The target was cysteine dioxygenase from Actinomadura.

Target sequence: MVPDLTMRGQDDPHGRAVAVRPPTAGQLAARVRELAARPDEWWRLVRFDADRPRNVPLDDETWLTTWLTTWPPGHGGTVHGGVSTLVAGELAVVTITERGVTERPLRANRVRVHGASQALTNPGPAFAVSLHAGVAR

Starting nanobody, numbered sequentially rather than by an antibody scheme: DVQLVESGGGVVQPGGSLRLSCVASGYTFSFDYVGWYRQAPGKEREKVAHIILDDYTKYADSAKGRFTISRDESKNTVYLQMNSLRPEDTAAYYCRASPGDPINSYWGQGTLVTVSS

Co-folded model of the target and the binder:
């Protein structure tokens, strides 16, 4: 089951040991929905930083990473590839085109799949909290 | 340059105890997540325990009641106290730390634990 202990990259000495396929977007979404339904697993880990969004890791499995992000009012940032759900406050997807900047609100407690990365901002007056899952590296 | 260094491994008889240490160097702020992982020959690497922020801990079923993860921020060190060791605990033990960026993490080189009579 563990084919190789060495990593091909420099910063991870554990090579890919995977005979198992990486998680699908559906599996990531299921994990995020499970987390959103169990706030006792993460609500005490919420931390606020008034100057920037703050990430707090929740779990780091061999195939999947979960984390939460807090977002101060008026601040934004990039969410890396995977899935996310808004669990408190307001967030919007930011799209920049030649014609300008648009913001589309996220629906609370709905899972959003995003590919490589997604720009988000908090247009609301209070901190927002989002949950995330992605493929572990 | 960030380095994680594990120490405290060795050979111990069944029922014995060891305390592993993971010391971070080249890093000047607290890691939000530190986990201990192990890999026995011929087996998948598995998480043993993790500690998040100050003291939020979680253990694999195989470690509950026998292992304790703890943190000493003043020494930039995370410990794994392993009690009631069994032959099936024989493995290379590795720490992994995340500085709050969920896609970037660091691994130690490992420390060998052998439980045999």
């Amino acid at each position: 089951m563990v084919p190789d202990l060495t990593m091909r990259g420099q910063d991870d000495p554990h090579g890919r040991a995977v005979a198992v396929r990486p998680p699908t977007a559906g599996q990531l979404a299921a994990r995020v929905r499970e987390l959103a339904a169990r706030p006792d697993e993460w609500w005490r880990l919420v931390r606020f930083d008034a100057d920037r969004p703050r990430n707090v890791p929740l779990d780091d499995e061999t195939w999947l990473t979960t984390w939460l992000t807090t977002w101060p009012p008026g601040h934004g940032g990039t969410v890396h590839g995977g899935v996310s759900t808004l669990v408190a406050g307001e967030l919007a997807v930011v799209t920049i085109t030649e014609r300008g900047v648009t913001e589309r609100p996220l629906r609370a407690n709905r899972v959003r799949v995003h590919g490589a990365s997604q720009a988000l901002t908090n247009p609301g007056p209070a901190f927002a909290v989002s949950l995330h899952a992605g493929v572990a590296r | 340059d960030v380095q994680l260094v594990e120490s405290g491994g060795g050979v111990v008889q069944p029922g014995g105890s060891l305390r592993l240490s993971c010391v971070a160097s080249g890093y000047t702020f607290s890691f939000d997540y530190v986990g201990w992982y192990r890999q026995a020959p011929g087996k998948e690497r598995e998480k043993v325990a993790h500690i998040i922020l100050d003291d939020y801990t979680k253990y694999a079923d195989s470690a509950k009641g026998r292992f304790t993860i703890s943190r000493d921020e003043s020494k930039n060190t995370v410990y794994l106290q392993m009690n009631s060791l069994r032959p099936e605990d024989t493995a290379a033990y590795y720490c992994r730390a995340s500085p709050g960026d969920p896609i970037n993490s660091y691994w130690g080189q490992g420390t060998l634990v052998t439980v045999s009579s």

Every structure and outcome here was predicted by computation, and none came from a binding measurement.

## Mutant 1: Leu53Ile and Gly100Ser

When we applied Leu53Ile and Gly100Ser to the starting binder, our first parent sequence, predicted binding weakened. In CDR2, Ile53 touched the target's Leu45, Arg47 and Val56 just as leucine had. In CDR3, Ser100 made a backbone hydrogen bond to target Asn55, which glycine had only grazed. But the binder moved, and despite new contacts, including a salt bridge from its Asp54 to target Arg47, its Ile52 lost target Leu58. We kept neither swap.

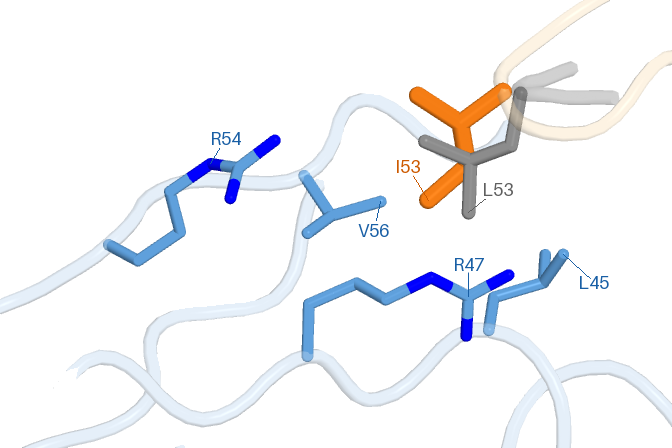
Leu53Ile beside target Leu45, Arg47, Arg54 and Val56, with the old side chain gray, the new one orange and target residues blue. Each close-up shows one of several predicted models, with close polar atoms joined by dashes; the discussion ignores those that don't recur across predictions.

## Mutant 2: Gly100Ser and Ser105Ala

Against the parent sequence, Gly100Ser with Ser105Ala was predicted to make a better binder. The binder settled differently, and Ser100 again bonded through its backbone to target Asn55. Position 105, also in CDR3, had no lasting contact before or after. Since both mutants so far carried Ser100, suspicion for the earlier loss fell on Ile53, although Ala105 could have made the difference. This became the parent sequence.

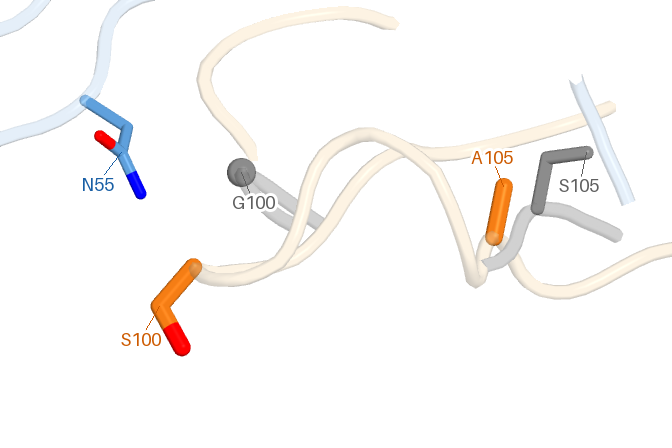
Gly100Ser and Ser105Ala, shown with target Asn55.

## Mutant 3: His50Met and Ser100Thr

Swapped into the parent sequence, His50Met and Ser100Thr severely impaired predicted binding. The binder's His50, in CDR2, had only brushed target Leu58 and Asp59, while Ser100 had held the bond to target Asn55. Threonine's branch might have strained the loop, but with no reliable complex to inspect, we couldn't separate the swaps.

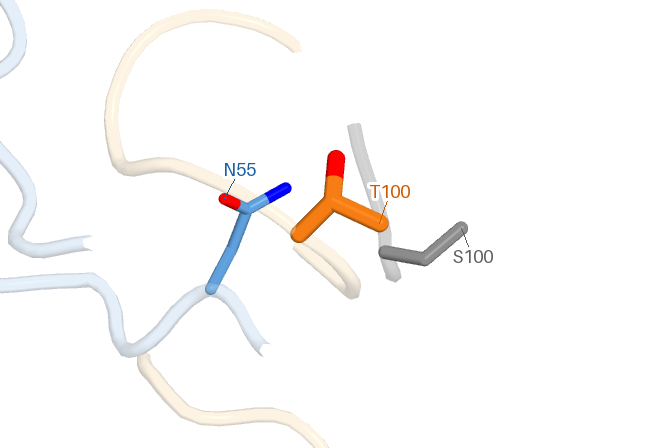
Ser100Thr near target Asn55, with the mutant laid onto the parent's pose.

## Mutant 4: Tyr56Gly and Ile103Pro

The Tyr56Gly, Ile103Pro mutant was expected to bind less avidly than the parent sequence. The binder's Tyr56, in CDR2, had rested against the target's helical Arg44 and Leu45, and glycine gave up both. In CDR3, Pro103 kept isoleucine's contacts with target Trp67 and Arg137 and added Thr65, His80 and Gly134 as the binder shifted. Those gains apparently couldn't offset the losses around the helix, where binder Leu53 also left target Leu45.

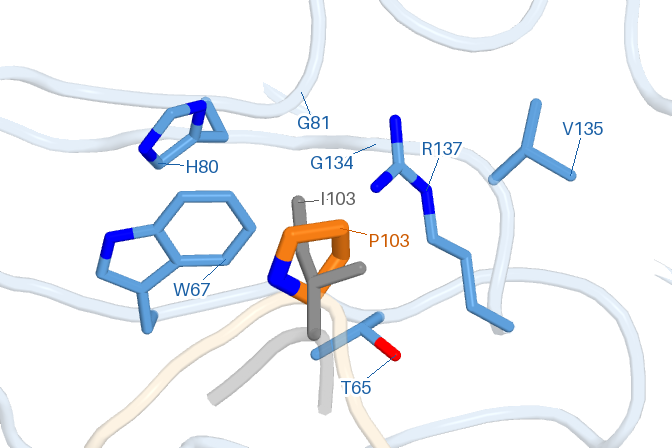
Ile103Pro among target Thr65, Trp67, His80, Gly134 and Arg137.

## Mutant 5: Tyr33Trp and Arg96Trp

With Tyr33Trp and Arg96Trp applied, predicted binding fell sharply, and no trustworthy pose emerged. The binder's Tyr33, in CDR1, had lain along target Pro57, Asp59 and Asp60, and its Arg96, in CDR3, had formed a salt bridge with that same Asp60. The tryptophans removed the charge pairing and may have crowded this acidic stretch.

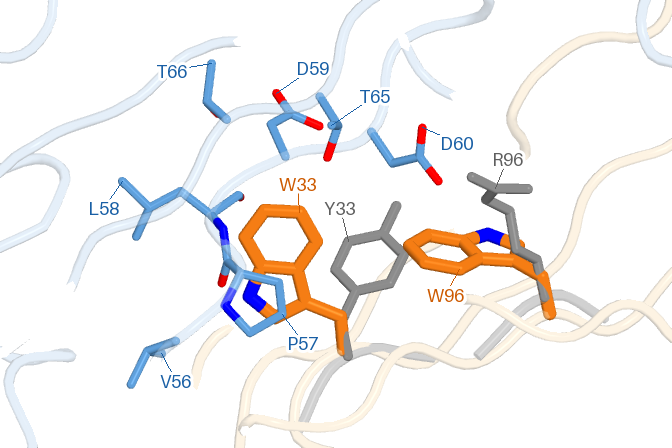
Tyr33Trp and Arg96Trp laid onto the parent's pose, beside target Pro57, Asp59 and Asp60.

## Mutant 6: Ile52Leu and Tyr56Asp

Compared with the parent sequence, Ile52Leu with Tyr56Asp was predicted to leave a far poorer binder. In CDR2, Ile52 had nestled against target Leu45 and Leu58, and Tyr56 against target Arg44 and Leu45. Aspartate might seem a natural partner for arginine, but it would also put charge beside a greasy patch. That remained a guess, because the mutant couldn't be placed with confidence.

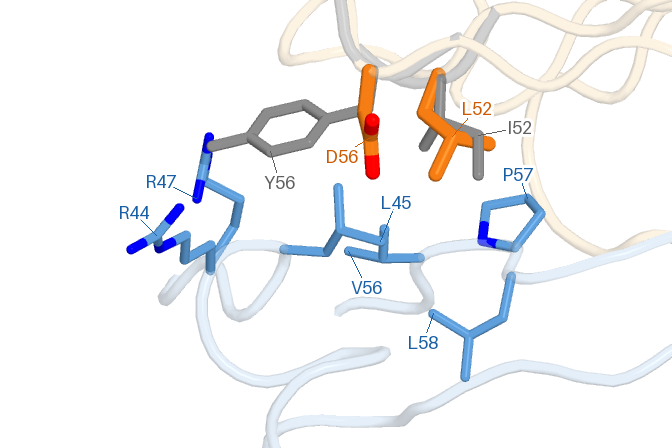
Ile52Leu and Tyr56Asp laid onto the parent's pose, near target Arg44, Leu45 and Leu58.

## Mutant 7: Asp32Trp and Ile103Ala

Introduced together, Asp32Trp and Ile103Ala badly damaged modelled binding, leaving no dependable complex. The binder's Asp32, in CDR1, had paired with target Arg54, and its Ile103 had leaned on target Trp67 and Arg137. Tryptophan couldn't supply the charge and alanine offered little nonpolar surface, so either could have been responsible.

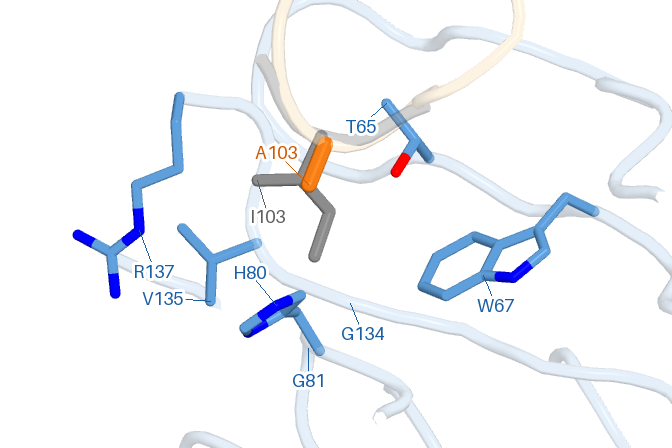
Ile103Ala with target Trp67, His80 and Arg137.

## Mutant 8: Tyr56Val and Ile103Val

The Tyr56Val, Ile103Val mutant was predicted to hold the target less tightly than the parent sequence did. Val56 kept target Leu45 but lost Arg44, while Val103 kept target Trp67 but lost Arg137, backbone hydrogen bond included. The repositioned binder gained a salt bridge from its framework Arg45 to target Asp12. Both swaps stayed hydrophobic, so reach probably mattered too.

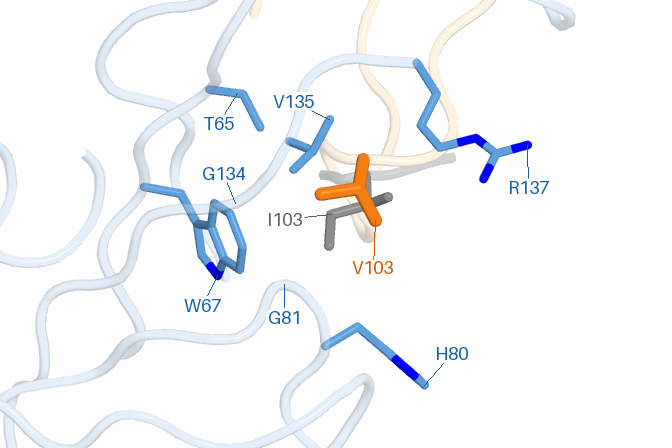
Ile103Val with target Trp67, His80 and Arg137.

## Mutant 9: Tyr33His and Arg96Glu

When Tyr33His and Arg96Glu went in, predicted binding dropped steeply, and no credible pose remained. Histidine shrank the binder's ring that had covered target Pro57, Asp59 and Asp60. Glutamate put a negative charge where arginine had paired with target Asp60, making repulsion a plausible contributor.

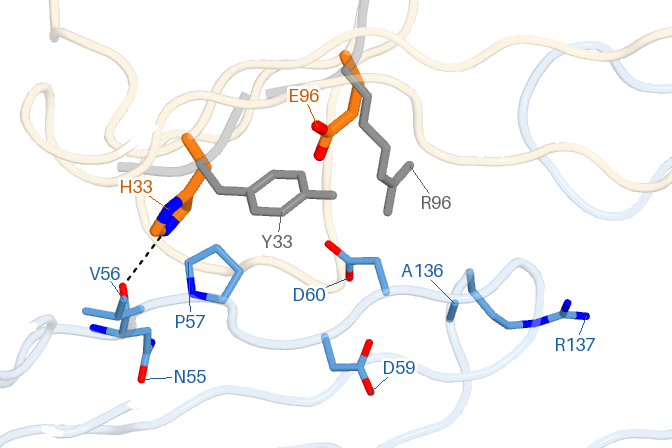
Tyr33His and Arg96Glu near target Pro57, Asp59 and Asp60.

## Mutant 10: Asp32His and Ser98Thr

Against the parent sequence, Asp32His with Ser98Thr was computed to give a poorer binder. His32 traded the salt bridge to target Arg54 for contact with target Pro57 and a hydrogen bond to the backbone of target Asn55. In CDR3, Thr98 pressed on that proline, which serine had only skimmed. The binder moved, and its Ile103 exchanged target Trp67 for His80. The new contacts seemed not to repay those lost.

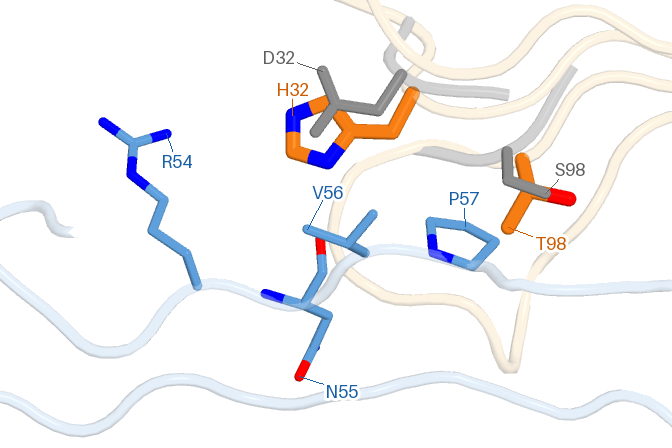
Asp32His and Ser98Thr beside target Arg54, Asn55 and Pro57.

## Mutant 11: Ser100Lys and Ile103Leu

Swapped into the parent sequence, Ser100Lys and Ile103Leu boosted predicted binding. Lys100 preserved the backbone bond to target Asn55. Leu103 let go of target Arg137 but spread across Thr65, Trp67, His80 and Gly134, perhaps because its shape suited that surface. The binder also shifted, bringing its framework Tyr94 and Trp107 onto target His14 and Pro13, respectively. We carried both swaps forward, unable to divide the credit.

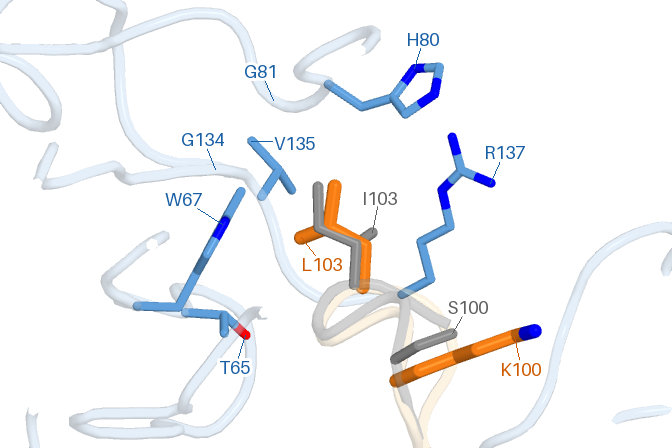
Ile103Leu and Ser100Lys, with target Thr65, Trp67, His80 and Gly134.

## Mutant 12: Val34Met and Leu53Ile

The Val34Met, Leu53Ile mutant was expected to bind far less avidly than the parent sequence. Position 34, in CDR1, made no steady contact either way, and Ile53 kept leucine's partners. Yet, as in the first mutant, binder Asp54 found target Arg47 while binder Ile52 lost target Leu58. The binder's Asp32 salt bridge and Tyr56 hydrogen bond also broke. The repeat suggested that branching next to the backbone at 53 unsettled CDR2.

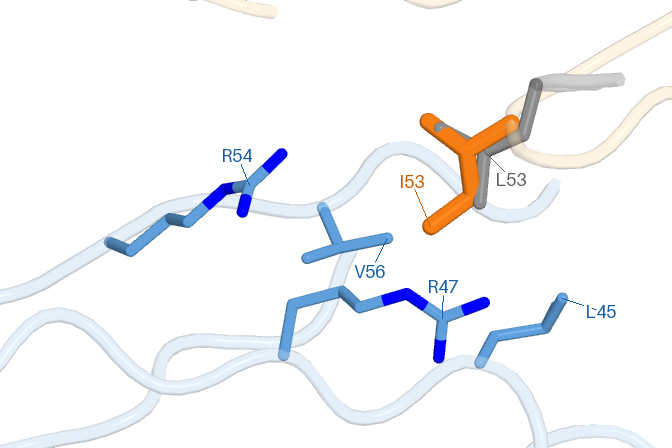
Leu53Ile beside target Leu45, Arg47, Arg54 and Val56.

## Mutant 13: Phe29Gly and Pro99Gly

Once Phe29Gly and Pro99Gly were applied, predicted binding strengthened. Neither old residue, in CDR1 and CDR3 respectively, had steadily touched the target, and only Gly99 now grazed it, at Pro57. The gains came elsewhere: binder Asp32 reached target Pro57, Arg96 reached target Thr62, and Leu103 reached target Val135. Glycine's flexibility may have let the loops settle, though direct contacts didn't explain the result. This became the parent sequence.

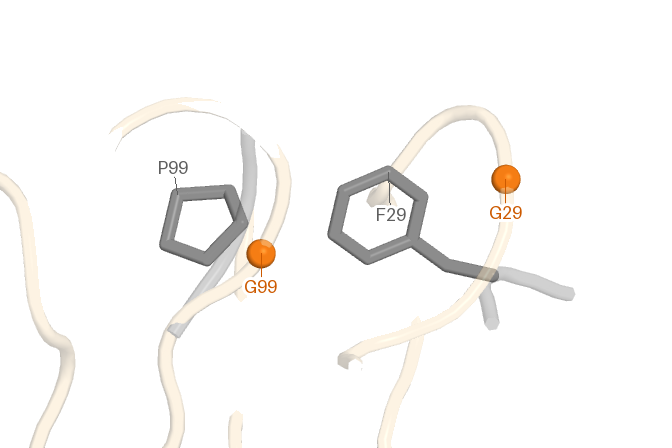
Pro99Gly and Phe29Gly, with no target residue close enough to draw.

## Mutant 14: Leu103Arg and Tyr106Phe

Relative to the parent sequence, Leu103Arg with Tyr106Phe was predicted to leave binding about the same. Arg103 retained contact with target Trp67 and the backbone bond to target Arg137, which Leu103 had by now acquired. It replaced leucine's other packing with hydrogen bonds to the backbones of target His80 and Val135, possibly an even trade. In CDR3, Phe106 lost tyrosine's contact with target Gln10. The parent sequence stayed.

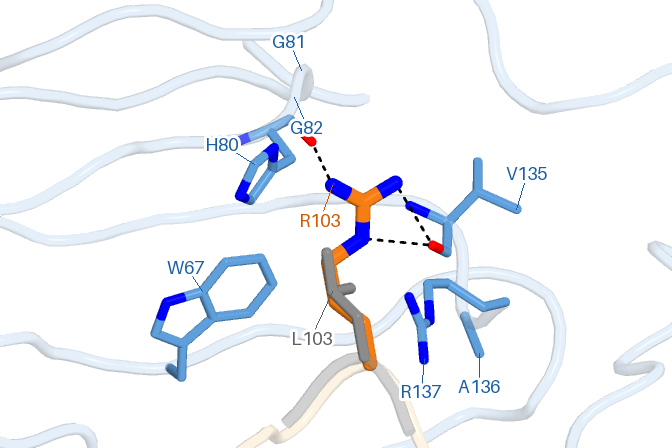
Leu103Arg among target Trp67, His80, Val135 and Arg137.

## Mutant 15: Ile52Val and Pro102Glu

Placed in the parent sequence, Ile52Val and Pro102Glu greatly impaired modelled binding. The shorter Val52 held target Leu45 but lost Leu58. In CDR3, Pro102 had sat against target Asn55 and Trp67, and glutamate engaged neither. As the binder shifted, its Lys100 lost the backbone bond and approached the like-charged target Arg54. Proline may have been shaping the loop as well as touching the target.

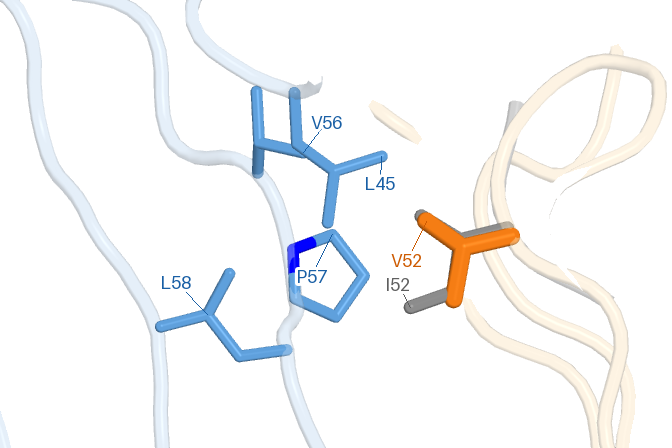
Ile52Val beside target Leu45, Val56, Pro57 and Leu58.

## Mutant 16: Leu53Val and Lys100Gly

The Leu53Val, Lys100Gly mutant was predicted to bind much less avidly than the parent sequence. Gly100 still bonded to target Asn55, so that bond needed no side chain. Val53 kept target Leu45 and Val56 but lost Arg47. Valine branches as isoleucine does, and the familiar pattern returned: binder Asp54 paired with target Arg47, Ile52 left target Leu58, and Tyr56 lost its hydrogen bond to the backbone of target Arg44.

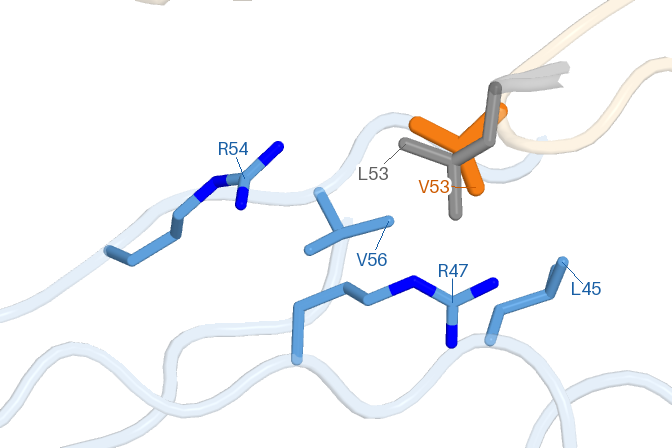
Leu53Val beside target Leu45, Arg47, Arg54 and Val56.

## Mutant 17: Leu53Ser and Tyr56Leu

When we applied Leu53Ser and Tyr56Leu, predicted binding weakened. Ser53 gave up target Arg47 and Val56 and scarcely reached Leu45. Leu56 kept target Leu45 but lost both the packing and the hydrogen bond to Arg44. The loss was milder than in the Val53 mutant, hinting that an awkward shape could cost more than a small side chain, although the accompanying swaps differed.

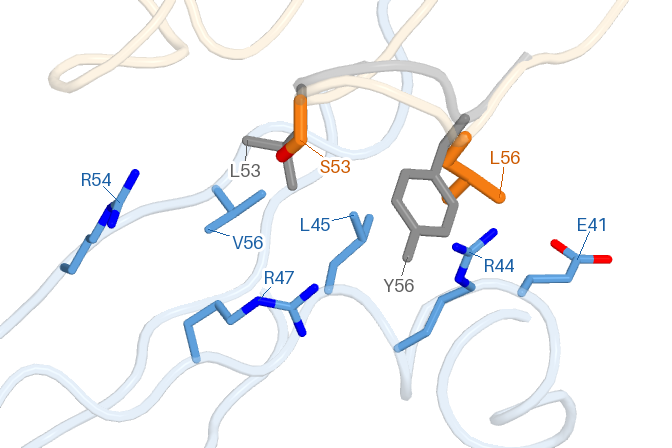
Tyr56Leu and Leu53Ser near target Arg44, Leu45, Arg47 and Val56.

## Mutant 18: Pro102Gln and Leu103Met

Against the parent sequence, Pro102Gln with Leu103Met was predicted to make a far poorer binder. Both residues left the surface around target Trp67 for the target's N-terminus, Gln102 brushing Met7 and Met103 meeting Asp4 and Leu5. As with Glu102, binder Lys100 lost its bond and neared target Arg54, again pointing toward the missing proline.

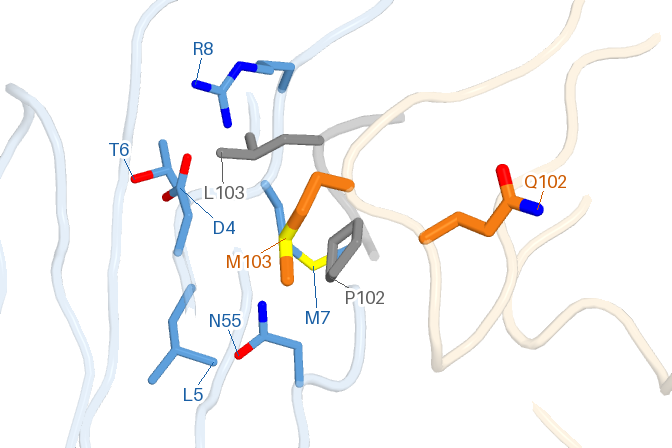
Leu103Met and Pro102Gln near target Asp4, Leu5 and Met7, with the old binder laid onto the new pose.

## What the predictions favored

The best design was mutant 13, which differed from the start by Phe29Gly, Pro99Gly, Gly100Lys, Ile103Leu and Ser105Ala. It was predicted to bind far better than the start, with a confidently modelled interface.

Final sequence: DVQLVESGGGVVQPGGSLRLSCVASGYTGSFDYVGWYRQAPGKEREKVAHIILDDYTKYADSAKGRFTISRDESKNTVYLQMNSLRPEDTAAYYCRASGKDPLNAYWGQGTLVTVSS

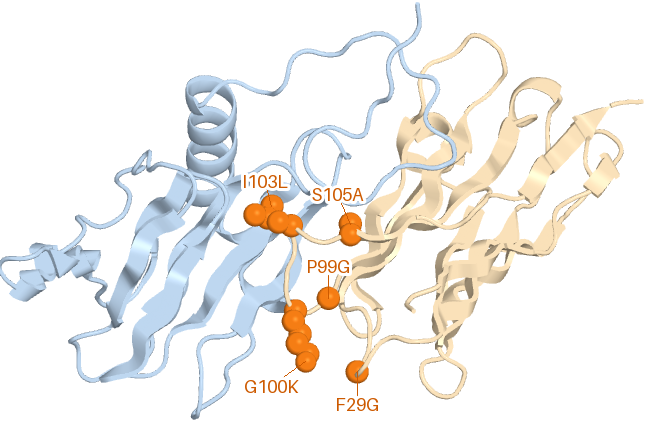
The final complex, with the target pale blue, the binder pale orange and side chains that differ from the start as orange spheres.

Because swaps came in pairs, each preference was an inference. The predictions favored complementary charges along the target's strand: binder Asp32 opposite target Arg54, binder Arg96 opposite target Asp60, and the untested framework Lys47 opposite target Asp59 and Glu61. The binder's Tyr33 lay along that same stretch. Around target Leu45 they favored the binder's hydrophobic Ile52 and Leu53, with Tyr56 long enough to reach target Arg44.

In CDR3 they favored a backbone bond from position 100 to target Asn55, proline at 102, and leucine at 103 against target Trp67 and His80, with arginine a comparable alternative. Glycines at 29 and 99 were favored together. The swaps to avoid were those that broke the charge pairs at 32 or 96, branched next to the backbone at 53, shrank 52, 56 or 103, or replaced Pro102 with a flexible polar side chain.